# Antibody Fv variants against a demethylase

A phenylalanine on a strand of the target, a demethylase, lies at the center of a site bordered by loops and by helices bearing acidic and hydrophobic side chains. Every structure and every effect on binding described here is computed, not measured.

Target sequence: MLEIDNNKEFKILRLNKQEILKIGGCGICDSCNKALSNDGFMICVLFSCYCEKCYQEWYKVAINHEEDREIEKDVYENIKSKIKT

Starting Fv: VH: QVQLVQSGAEVKKPGASVKVSCKAFGYTFTDYYMHWVRQAPGQGLEWVGWINPALGTTRYAQKFQGRVTMTRDTSISTAYMELSRLRSDDTAVYYCARGRHRRKSAFGSWGQGTMVTVSS VL: DIQMTQSPSSVSASVGDRVTIACQASQYYEFFLNWYQQRPGKAPQLLIYKASTLQSGVPSRFSGSGSGTDFTLTINSLQPEDFATYYCQQKWFGDYTFGGGTKLEIK

Backbone model:
């Protein structure tokens, strides 16, 4: 599990397939519906796991809204907890 | 102020296809995912899928994979759902629905529904 | 695959009664647990989001609670307009799932 720093202050976790399955994911990109061939990018504010290509596309247009901070924080902490146990 | 207006009722035979439209008013169409939800007569709600109007990307419930296609025309703020190889158990009211917020899961605005009847 | 179980499937009650409707899933995150009201012949309407937050314009007699896998909708002091069908709904990753519904009928 890698915490990905970014200039937009999103909570992003890079997860391998084992970690994605452990948190209840199904190993597909939630944007393009293709199987994840590599690690996934957990976008906590969306509660969604994207492939690298779809993550980069989303990131280009994404805007961090203050109204989303509470749900993003809760998802982020919950996922980190599930992976560590 | 947000309004979703759907196309009219359809009667189809088994094996045909149907395409339902949903025109959006009162917000920036490309800022919100559009969902499709169906309801068979006397039954509960069933999620069909979503489209991201900005990118044209889609996700479908497993049950509909291979039979449903969701598209949009951003120039007229309209989303479409096409269901192919219709069978009698596809008879339902089909709703479009938009999220309450740009990225949140709750469906805050709903179209009026489109009745699709599949009968031989 | 996320399954949602909603109970009871129907309930008969009188104006002024208190009613509790349950929703259970194998996997949840309460921030993506929502409740809808559907009056006969109408599209559904959002009632509660994030398990317990009332949508704007929803009367305070409605409340949501719960955590983990068990969530409830409570209606205090039923009114005539509350006789409808109620659905819970969840987002889990890219997937959306509704409960089977609870029809609330006048006694």
């Amino acid at each position: 599990m890698l915490e990905i720093d970014n200039n937009k202050e999103f909570k992003i976790l890079r997860l391998n397939k084992q970690e994605i399955l452990k948190i209840g994911g199904c190993g597909i990109c939630d944007s393009c519906n293709k199987a994840l061939s590599n690690d996934g990018f957990m976008i906590c504010v969306l509660f969604s796991c994207y492939c690298e290509k779809c993550y980069q596309e989303w990131y280009k247009v994404a805007i961090n809204h203050e109204e989303d901070r509470e749900i993003e924080k809760d998802v982020y902490e919950n996922i980190k907890s599930k992976i560590k146990t | 102020q947000v309004q979703l207006v759907q196309s009219g009722a359809e009667v189809k035979k088994p094996g045909a296809s149907v395409k339902v439209s949903c025109k959006a008013f009162g917000y920036t169409f490309t800022d919100y995912y559009m969902h499709w939800v169906r309801q068979a007569p006397g039954q509960g709600l069933e999620w069909v899928g979503w489209i991201n109007p900005a990118l044209g990307t889609t996700r479908y419930a497993q049950k509909f994979q291979g039979r449903v296609t969701m598209t949009r025309d951003t120039s007229i703020s309209t989303a479409y759902m096409e269901l192919s190889r219709l069978r009698s158990d596809d008879t339902a009211v089909y709703y479009c629905a938009r999220g309450r917020h740009r990225r949140k899961s709750a469906f805050g605005s709903w179209g009026q529904g489109t009745m699709v009847t599949v009968s031989s | 695959d996320i399954q949602m179980t909603q109970s009871p499937s129907s309930v008969s009650a009188s104006v002024g009664d208190r009613v509790t409707i349950a929703c259970q899933a194998s996997q949840y995150y309460e921030f993506f647990l929502n409740w809808y009201q559907q009056r006969p012949g109408k599209a559904p309407q959002l009632l509660i989001y994030k398990a317990s937050t009332l949508q704007s314009g929803v009367p305070s007699r409605f409340s949501g609670s719960g955590s983990g896998t068990d969530f409830t909708l409570t209606i205090n002091s039923l009114q005539p307009e509350d006789f409808a069908t109620y659905y819970c709904q969840q987002k889990w990753f890219g997937d959306y799932t509704f409960g089977g519904g609870t029809k609330l009928e006048i006694k």

Numbering is sequential along each chain, and antibody residues are labeled heavy or light. At the start, light Phe32, Lys91, Trp92 and Phe93 surround that phenylalanine, target Phe47, while the heavy chain reaches target Asp30, Asn33 and Leu46. Each candidate is made from and compared with the reference, the best design so far.

## Heavy p.His101Thr and p.Arg103Tyr

Together, heavy p.His101Thr and p.Arg103Tyr in CDR-H3 are predicted to strengthen binding greatly. The histidine only grazes target Glu67, whereas threonine rests against it and hydrogen-bonds to Asp68. Tyrosine keeps the arginine's contact with target Leu46, adds Val45 and Asp68, and hydrogen-bonds to the Ile63 backbone.

A closer fit probably outweighs the loss of the salt bridge from heavy Arg59 to target Asp30, although neither edit can be credited alone. This candidate becomes the reference.

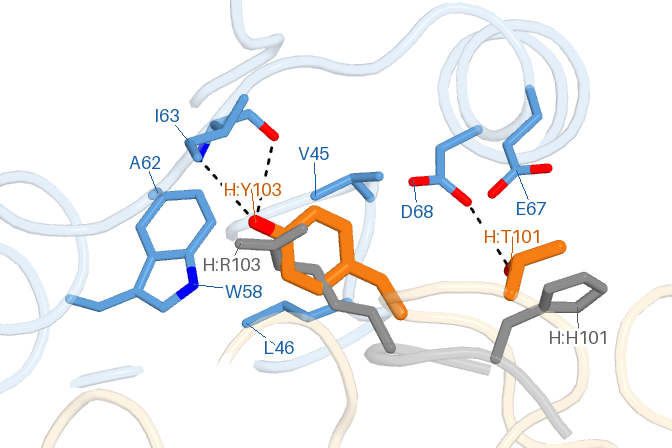
Heavy p.His101Thr and p.Arg103Tyr near target Val45, Leu46, Ile63, Glu67 and Asp68, with old side chains gray, new ones orange and target residues blue. Each close-up shows one of several predicted models, with close polar atoms joined by dashes; the text counts only contacts that most of the models share.

## Heavy p.Leu55Tyr and p.Arg59Pro

Predicted affinity falls sharply with heavy p.Leu55Tyr and p.Arg59Pro in CDR-H2. Tyrosine retains the leucine's contact with target Val61 but not Glu57. Proline cannot replace the arginine's hydrogen bonds to target Asn33 and the Asp30 backbone, and heavy Thr101 also lets go of target Glu67 and Asp68. Lost polar bonds may contribute, but the two edits are not separated. Neither is kept.

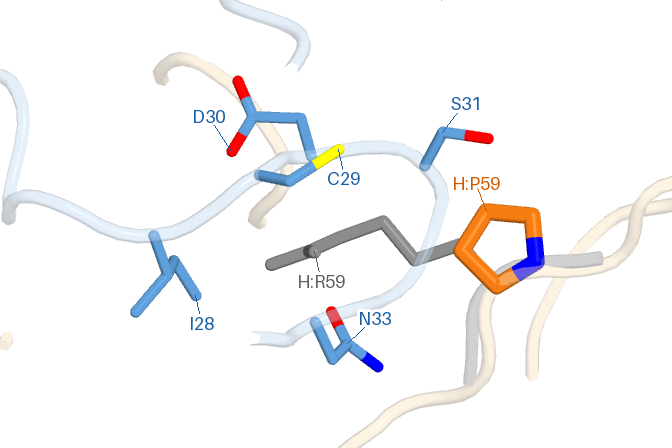
Heavy p.Arg59Pro beside target Asp30, Ser31 and Asn33.

## Light p.Gly94Asn

Light p.Gly94Asn in CDR-L3 is disfavored by the calculation and is dropped. Glycine scarcely reaches target Asp30, while asparagine lies against it and bonds to its backbone. However, heavy Arg59 stops packing on that aspartate, and heavy Leu55 loses target Glu57. The new side chain may compete for a loop that the heavy chain already holds.

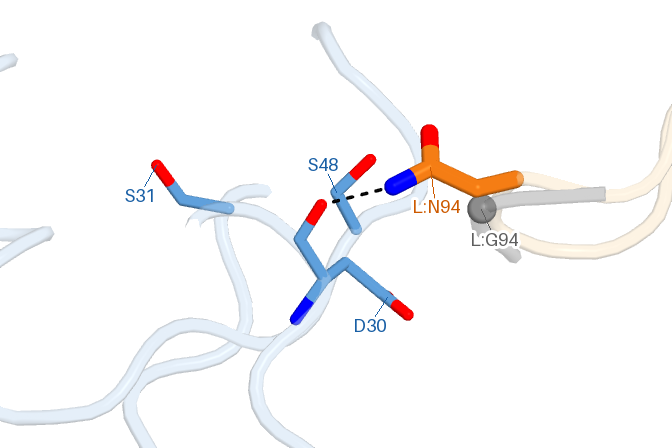
Light p.Gly94Asn with target Asp30, Ser31 and Ser48.

## Heavy p.Arg102Pro

Heavy p.Arg102Pro is predicted to be advantageous and enters the reference. Proline gives up the arginine's hydrogen bond to target His65 but sits against both His65 and Glu67. Heavy Tyr103 now reaches target Trp58, and heavy Asp31 meets target His65. Because proline restricts the backbone, it may hold CDR-H3 in a shape that suits this surface.

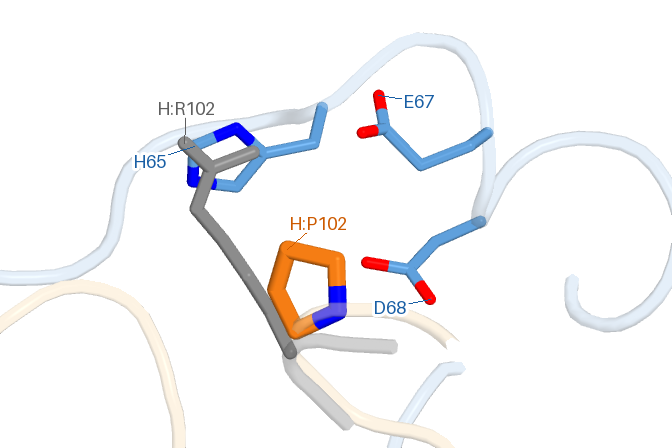
Heavy p.Arg102Pro next to target His65, Glu67 and Asp68.

## Heavy p.Lys104Ser

With heavy p.Lys104Ser, predicted affinity rises, and the edit is carried forward. Lysine leans on target Ile71, whereas serine only brushes Asp68, so the direct contacts do not explain the gain. Neighboring heavy Tyr103 picks up target His65, which suggests that a smaller residue lets CDR-H3 settle more closely.

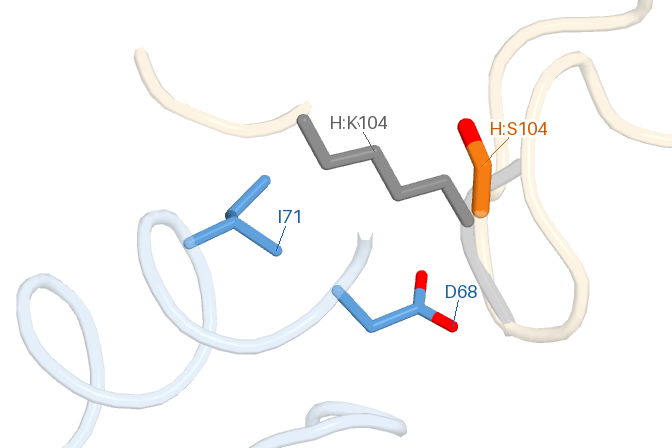
Heavy p.Lys104Ser with target Asp68 and Ile71.

## Light p.Tyr29Ile and p.Lys91Met

The pairing of light p.Tyr29Ile and p.Lys91Met is predicted to be severely damaging, so the reference stands. In CDR-L1, tyrosine contacts target Phe47, Asn78 and Lys82, while isoleucine finds no lasting partner. In CDR-L3, lysine lies along target Phe47 and hydrogen-bonds to Ser48 and the Leu46 backbone. Methionine has a similar shape but no donor group, and it merely skims target Phe47 and Ile71. Either loss could contribute.

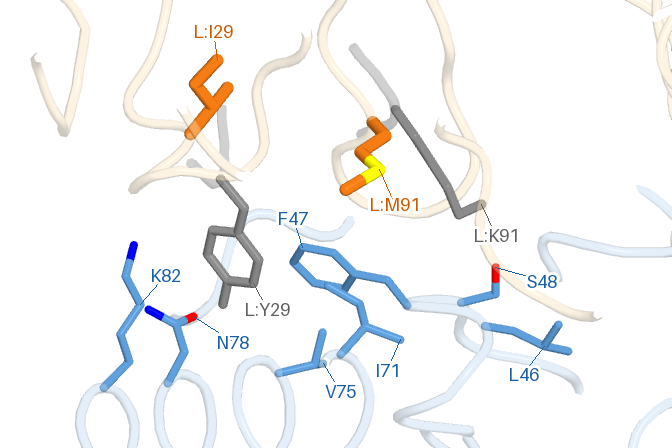
Light p.Tyr29Ile and p.Lys91Met among target Leu46, Phe47, Ser48, Asn78 and Lys82.

## Light p.Phe32Met

Light p.Phe32Met in CDR-L1 is predicted to be tolerated, without a gain, and is not adopted. Methionine keeps the ring's contacts with target Phe47 and Ile71 and gives up Val75. A flexible hydrophobic chain apparently serves about as well as an aromatic one here.

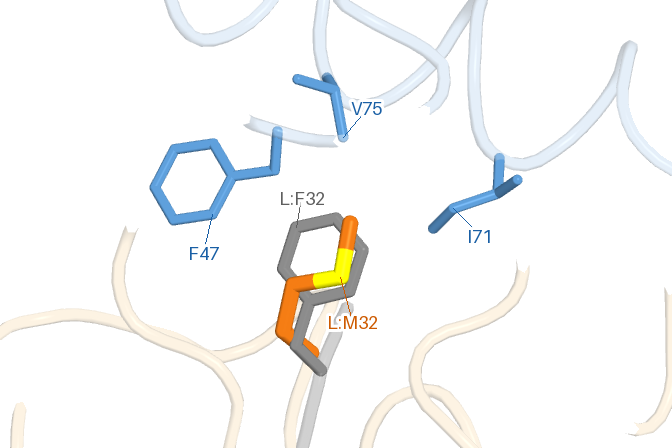
Light p.Phe32Met facing target Phe47, Ile71 and Val75.

## Light p.Lys50Asn and p.Lys91Trp

Light p.Lys50Asn and p.Lys91Trp are jointly predicted to weaken binding, and both are set aside. Asparagine in CDR-L2 removes the salt bridge to target Glu70. Tryptophan covers target Leu46 and Phe47 but lacks the lysine's hydrogen bonds to the Leu46 backbone and Ser48. Added bulk seems a poor exchange for these polar links, though each edit's share is unknown.

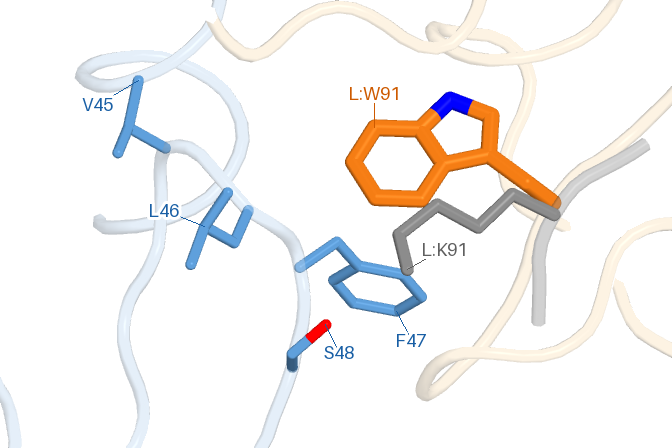
Light p.Lys91Trp beside target Val45, Leu46, Phe47 and Ser48.

## Light p.Trp92Phe

Predicted affinity holds steady with light p.Trp92Phe in CDR-L3, and the reference keeps tryptophan. Both rings rest on target Gly24 and Phe47, but only tryptophan hydrogen-bonds to the Gly24 backbone. That bond therefore appears dispensable while the packing remains.

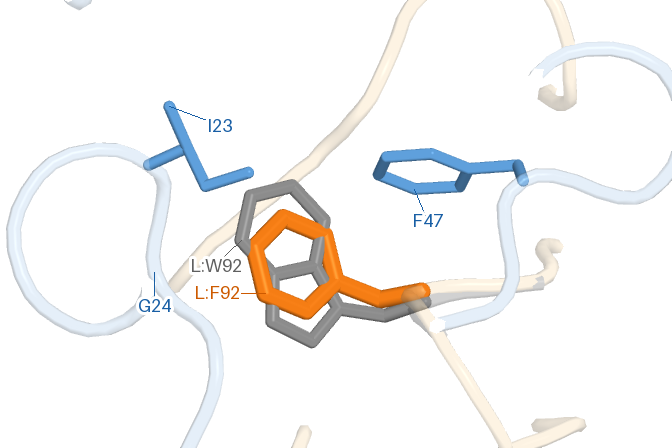
Light p.Trp92Phe with target Ile23, Gly24 and Phe47.

## Light p.Tyr29Phe

Light p.Tyr29Phe is predicted to be harmless but no improvement, and is not retained. Removing the hydroxyl ends the hydrogen bond to target Asn78. The ring still meets target Phe47 and Asn78 and trades Lys82 for Val75, so the hydroxyl seems to add little.

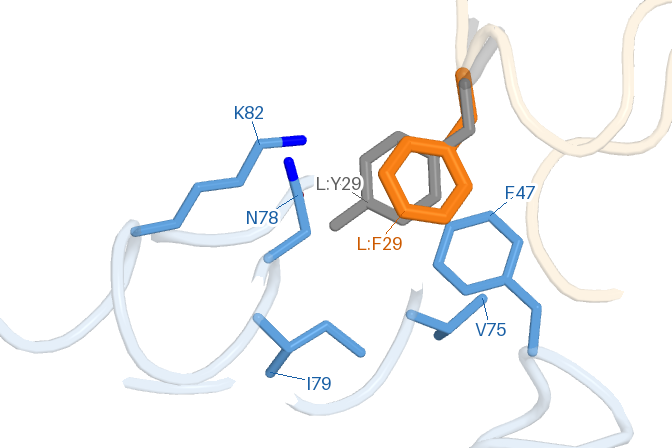
Light p.Tyr29Phe near target Phe47, Val75, Asn78 and Lys82.

## Light p.Phe31Lys

The calculation neither favors nor disfavors light p.Phe31Lys in CDR-L1, leaving the reference as it is. Phenylalanine spans target Ile71, Asp74, Val75 and Asn78 along a helix. Lysine reaches only Ile71 and Asp74 of these but forms a salt bridge with the latter, which may offset the reduced packing.

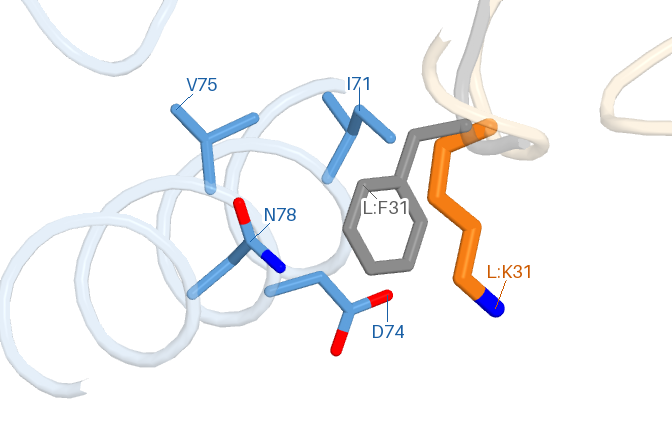
Light p.Phe31Lys alongside target Ile71, Asp74, Val75 and Asn78.

## Heavy p.Tyr33Trp

Heavy p.Tyr33Trp in CDR-H1 leaves predicted binding about the same and is not taken up. Either ring sits against target Leu46, and the larger one finds no additional partner, consistent with the flat result.

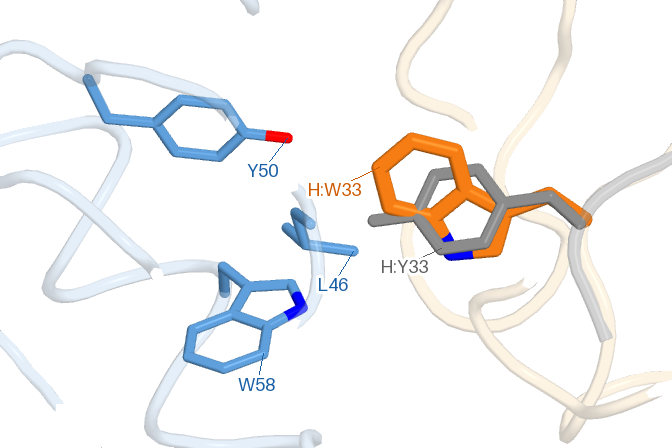
Heavy p.Tyr33Trp with target Leu46, Tyr50 and Trp58.

## Light p.Phe32Arg

Light p.Phe32Arg is predicted to be tolerated, with no advantage that would change the reference. Arginine stays on target Phe47 but loses Ile71 and Val75. Phenylalanine, methionine and arginine all touch target Phe47 and fare alike, suggesting that this position's contacts with the helix matter little.

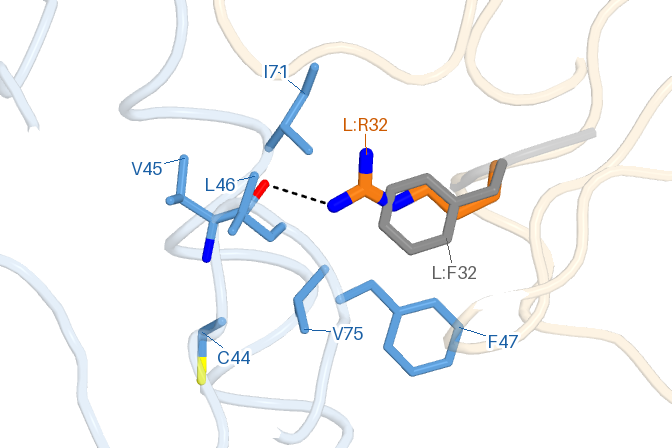
Light p.Phe32Arg near target Phe47, Ile71 and Val75.

## Heavy p.Arg59His and light p.Tyr29Arg

Combining heavy p.Arg59His with light p.Tyr29Arg has little effect on predicted affinity, and neither is kept. Histidine preserves the packing and backbone bond at target Asp30, and bonds to the Ser31 backbone in place of Asn33. Light Arg29 forms no stable contact. Unless the histidine masks a cost, light Tyr29 appears replaceable.

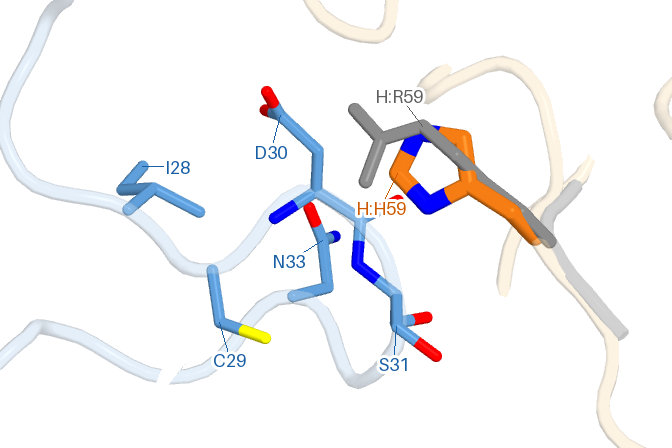
Heavy p.Arg59His beside target Asp30, Ser31 and Asn33.

## Heavy p.Thr101Ser

Heavy p.Thr101Ser is predicted to be neutral, so threonine stays. Serine likewise touches target Glu67 and hydrogen-bonds to Asp68. The shared hydroxyl, a good partner for a carboxylate, probably matters more than threonine's methyl group.

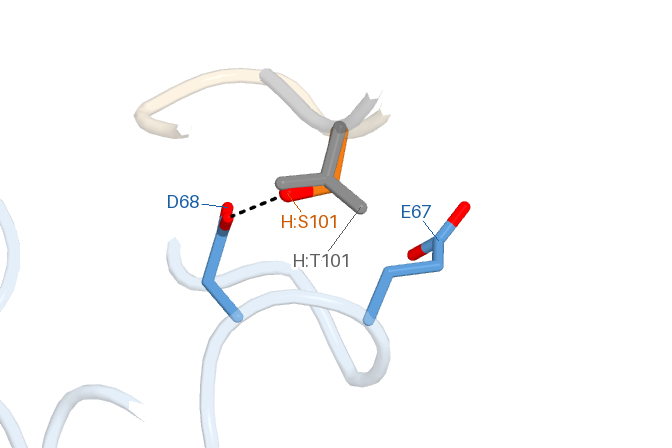
Heavy p.Thr101Ser with target Glu67 and Asp68.

## Light p.Phe93Asn

Light p.Phe93Asn in CDR-L3 is predicted to be harmful and is discarded. Phenylalanine nestles among target Ile23, Gly24, Gly25, Met42, Phe47 and Cys49. Asparagine replaces all of that with a hydrogen bond to the Gly24 backbone. A small polar amide is probably a poor match for this largely nonpolar patch.

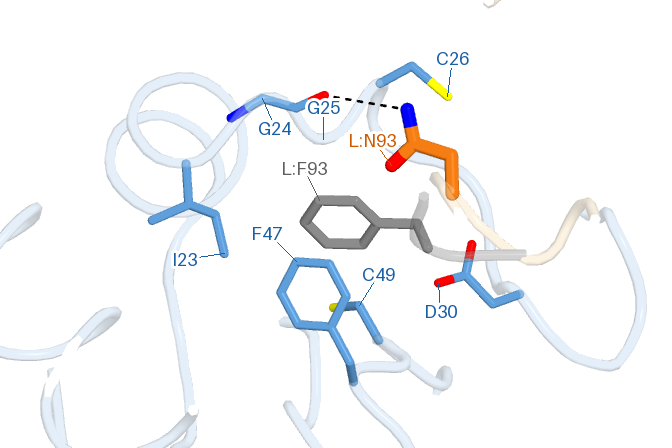
Light p.Phe93Asn among target Ile23, Gly24, Gly25, Phe47 and Cys49.

## Heavy p.Leu55Ile

Predicted binding is essentially unchanged by heavy p.Leu55Ile in CDR-H2, and leucine remains. Both isomers lie against target Val61, a hydrophobic contact that seems indifferent to where the side chain branches.

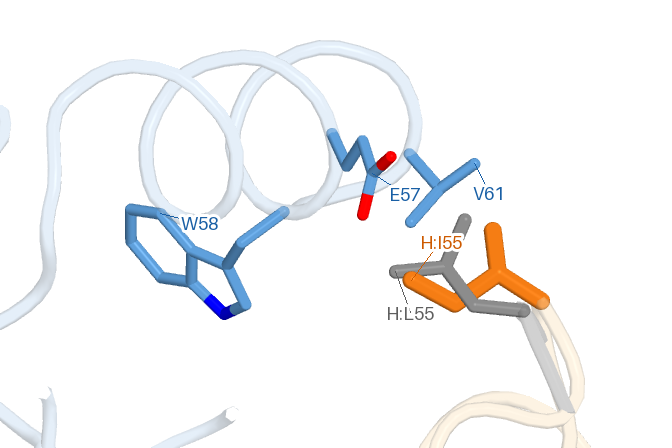
Heavy p.Leu55Ile near target Glu57, Trp58 and Val61.

## Light p.Lys91Ile

Predicted affinity falls with light p.Lys91Ile, which is not kept. Isoleucine hardly reaches target Phe47 and cannot hydrogen-bond to Ser48 or the Leu46 backbone. This candidate isolates the position. Together with the paired methionine and tryptophan edits, it suggests that lysine is valuable for delivering a donor at the end of a long chain.

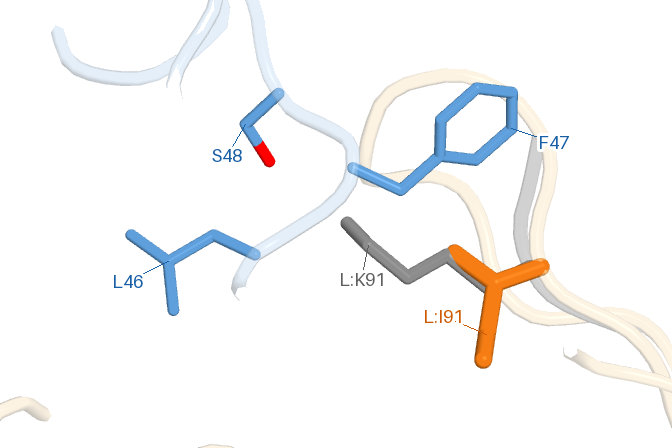
Light p.Lys91Ile beside target Leu46, Phe47 and Ser48.

## The final design

The best candidate carries heavy p.His101Thr, p.Arg102Pro, p.Arg103Tyr and p.Lys104Ser, all in CDR-H3. It is predicted to bind far more strongly than the starting Fv, and its interface is modelled with confidence.

Final Fv: VH: QVQLVQSGAEVKKPGASVKVSCKAFGYTFTDYYMHWVRQAPGQGLEWVGWINPALGTTRYAQKFQGRVTMTRDTSISTAYMELSRLRSDDTAVYYCARGRTPYSSAFGSWGQGTMVTVSS VL: DIQMTQSPSSVSASVGDRVTIACQASQYYEFFLNWYQQRPGKAPQLLIYKASTLQSGVPSRFSGSGSGTDFTLTINSLQPEDFATYYCQQKWFGDYTFGGGTKLEIK

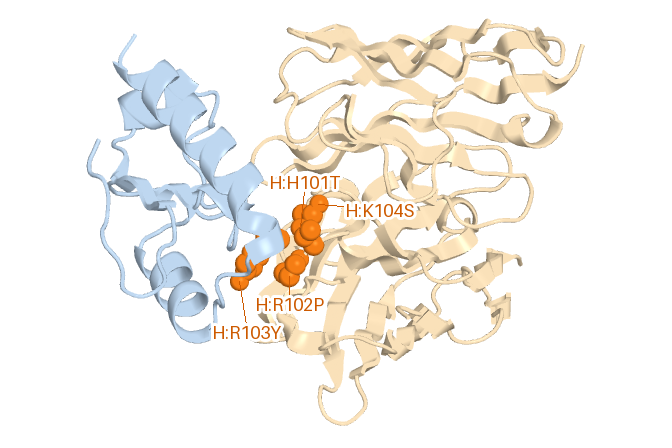
The whole final complex, with the target pale blue, the binder pale orange and side chains that differ from the start as orange spheres.

## What the predictions favor against this target

Around target Phe47, the predictions favor lysine at light 91, bonding to target Ser48 and the Leu46 backbone, and a large hydrophobic ring at light 93, covering the patch formed by target Ile23, Met42 and Cys49. In CDR-H3, they favor a small hydroxyl residue at heavy 101 for target Asp68, proline at heavy 102 and serine at heavy 104. Tyrosine at heavy 103 bridges target Leu46, Trp58 and Asp68, although its benefit is seen only together with the edit at heavy 101.

The loop around target Asp30 appears best served by a hydrogen-bond donor, arginine or histidine, at heavy 59 and by glycine at light 94. Light 29, 31, 32 and 92 and heavy 33 and 55 accept the single substitutions tried, though only light 31 and 32 are tested alone with a very different chemistry.

The predictions argue against hydrophobic replacements at light 91 and against asparagine at light 93 or 94. Proline at heavy 59 and removal of the salt bridge from light Lys50 to target Glu70 also warrant caution, although each is disfavored only as part of a pair.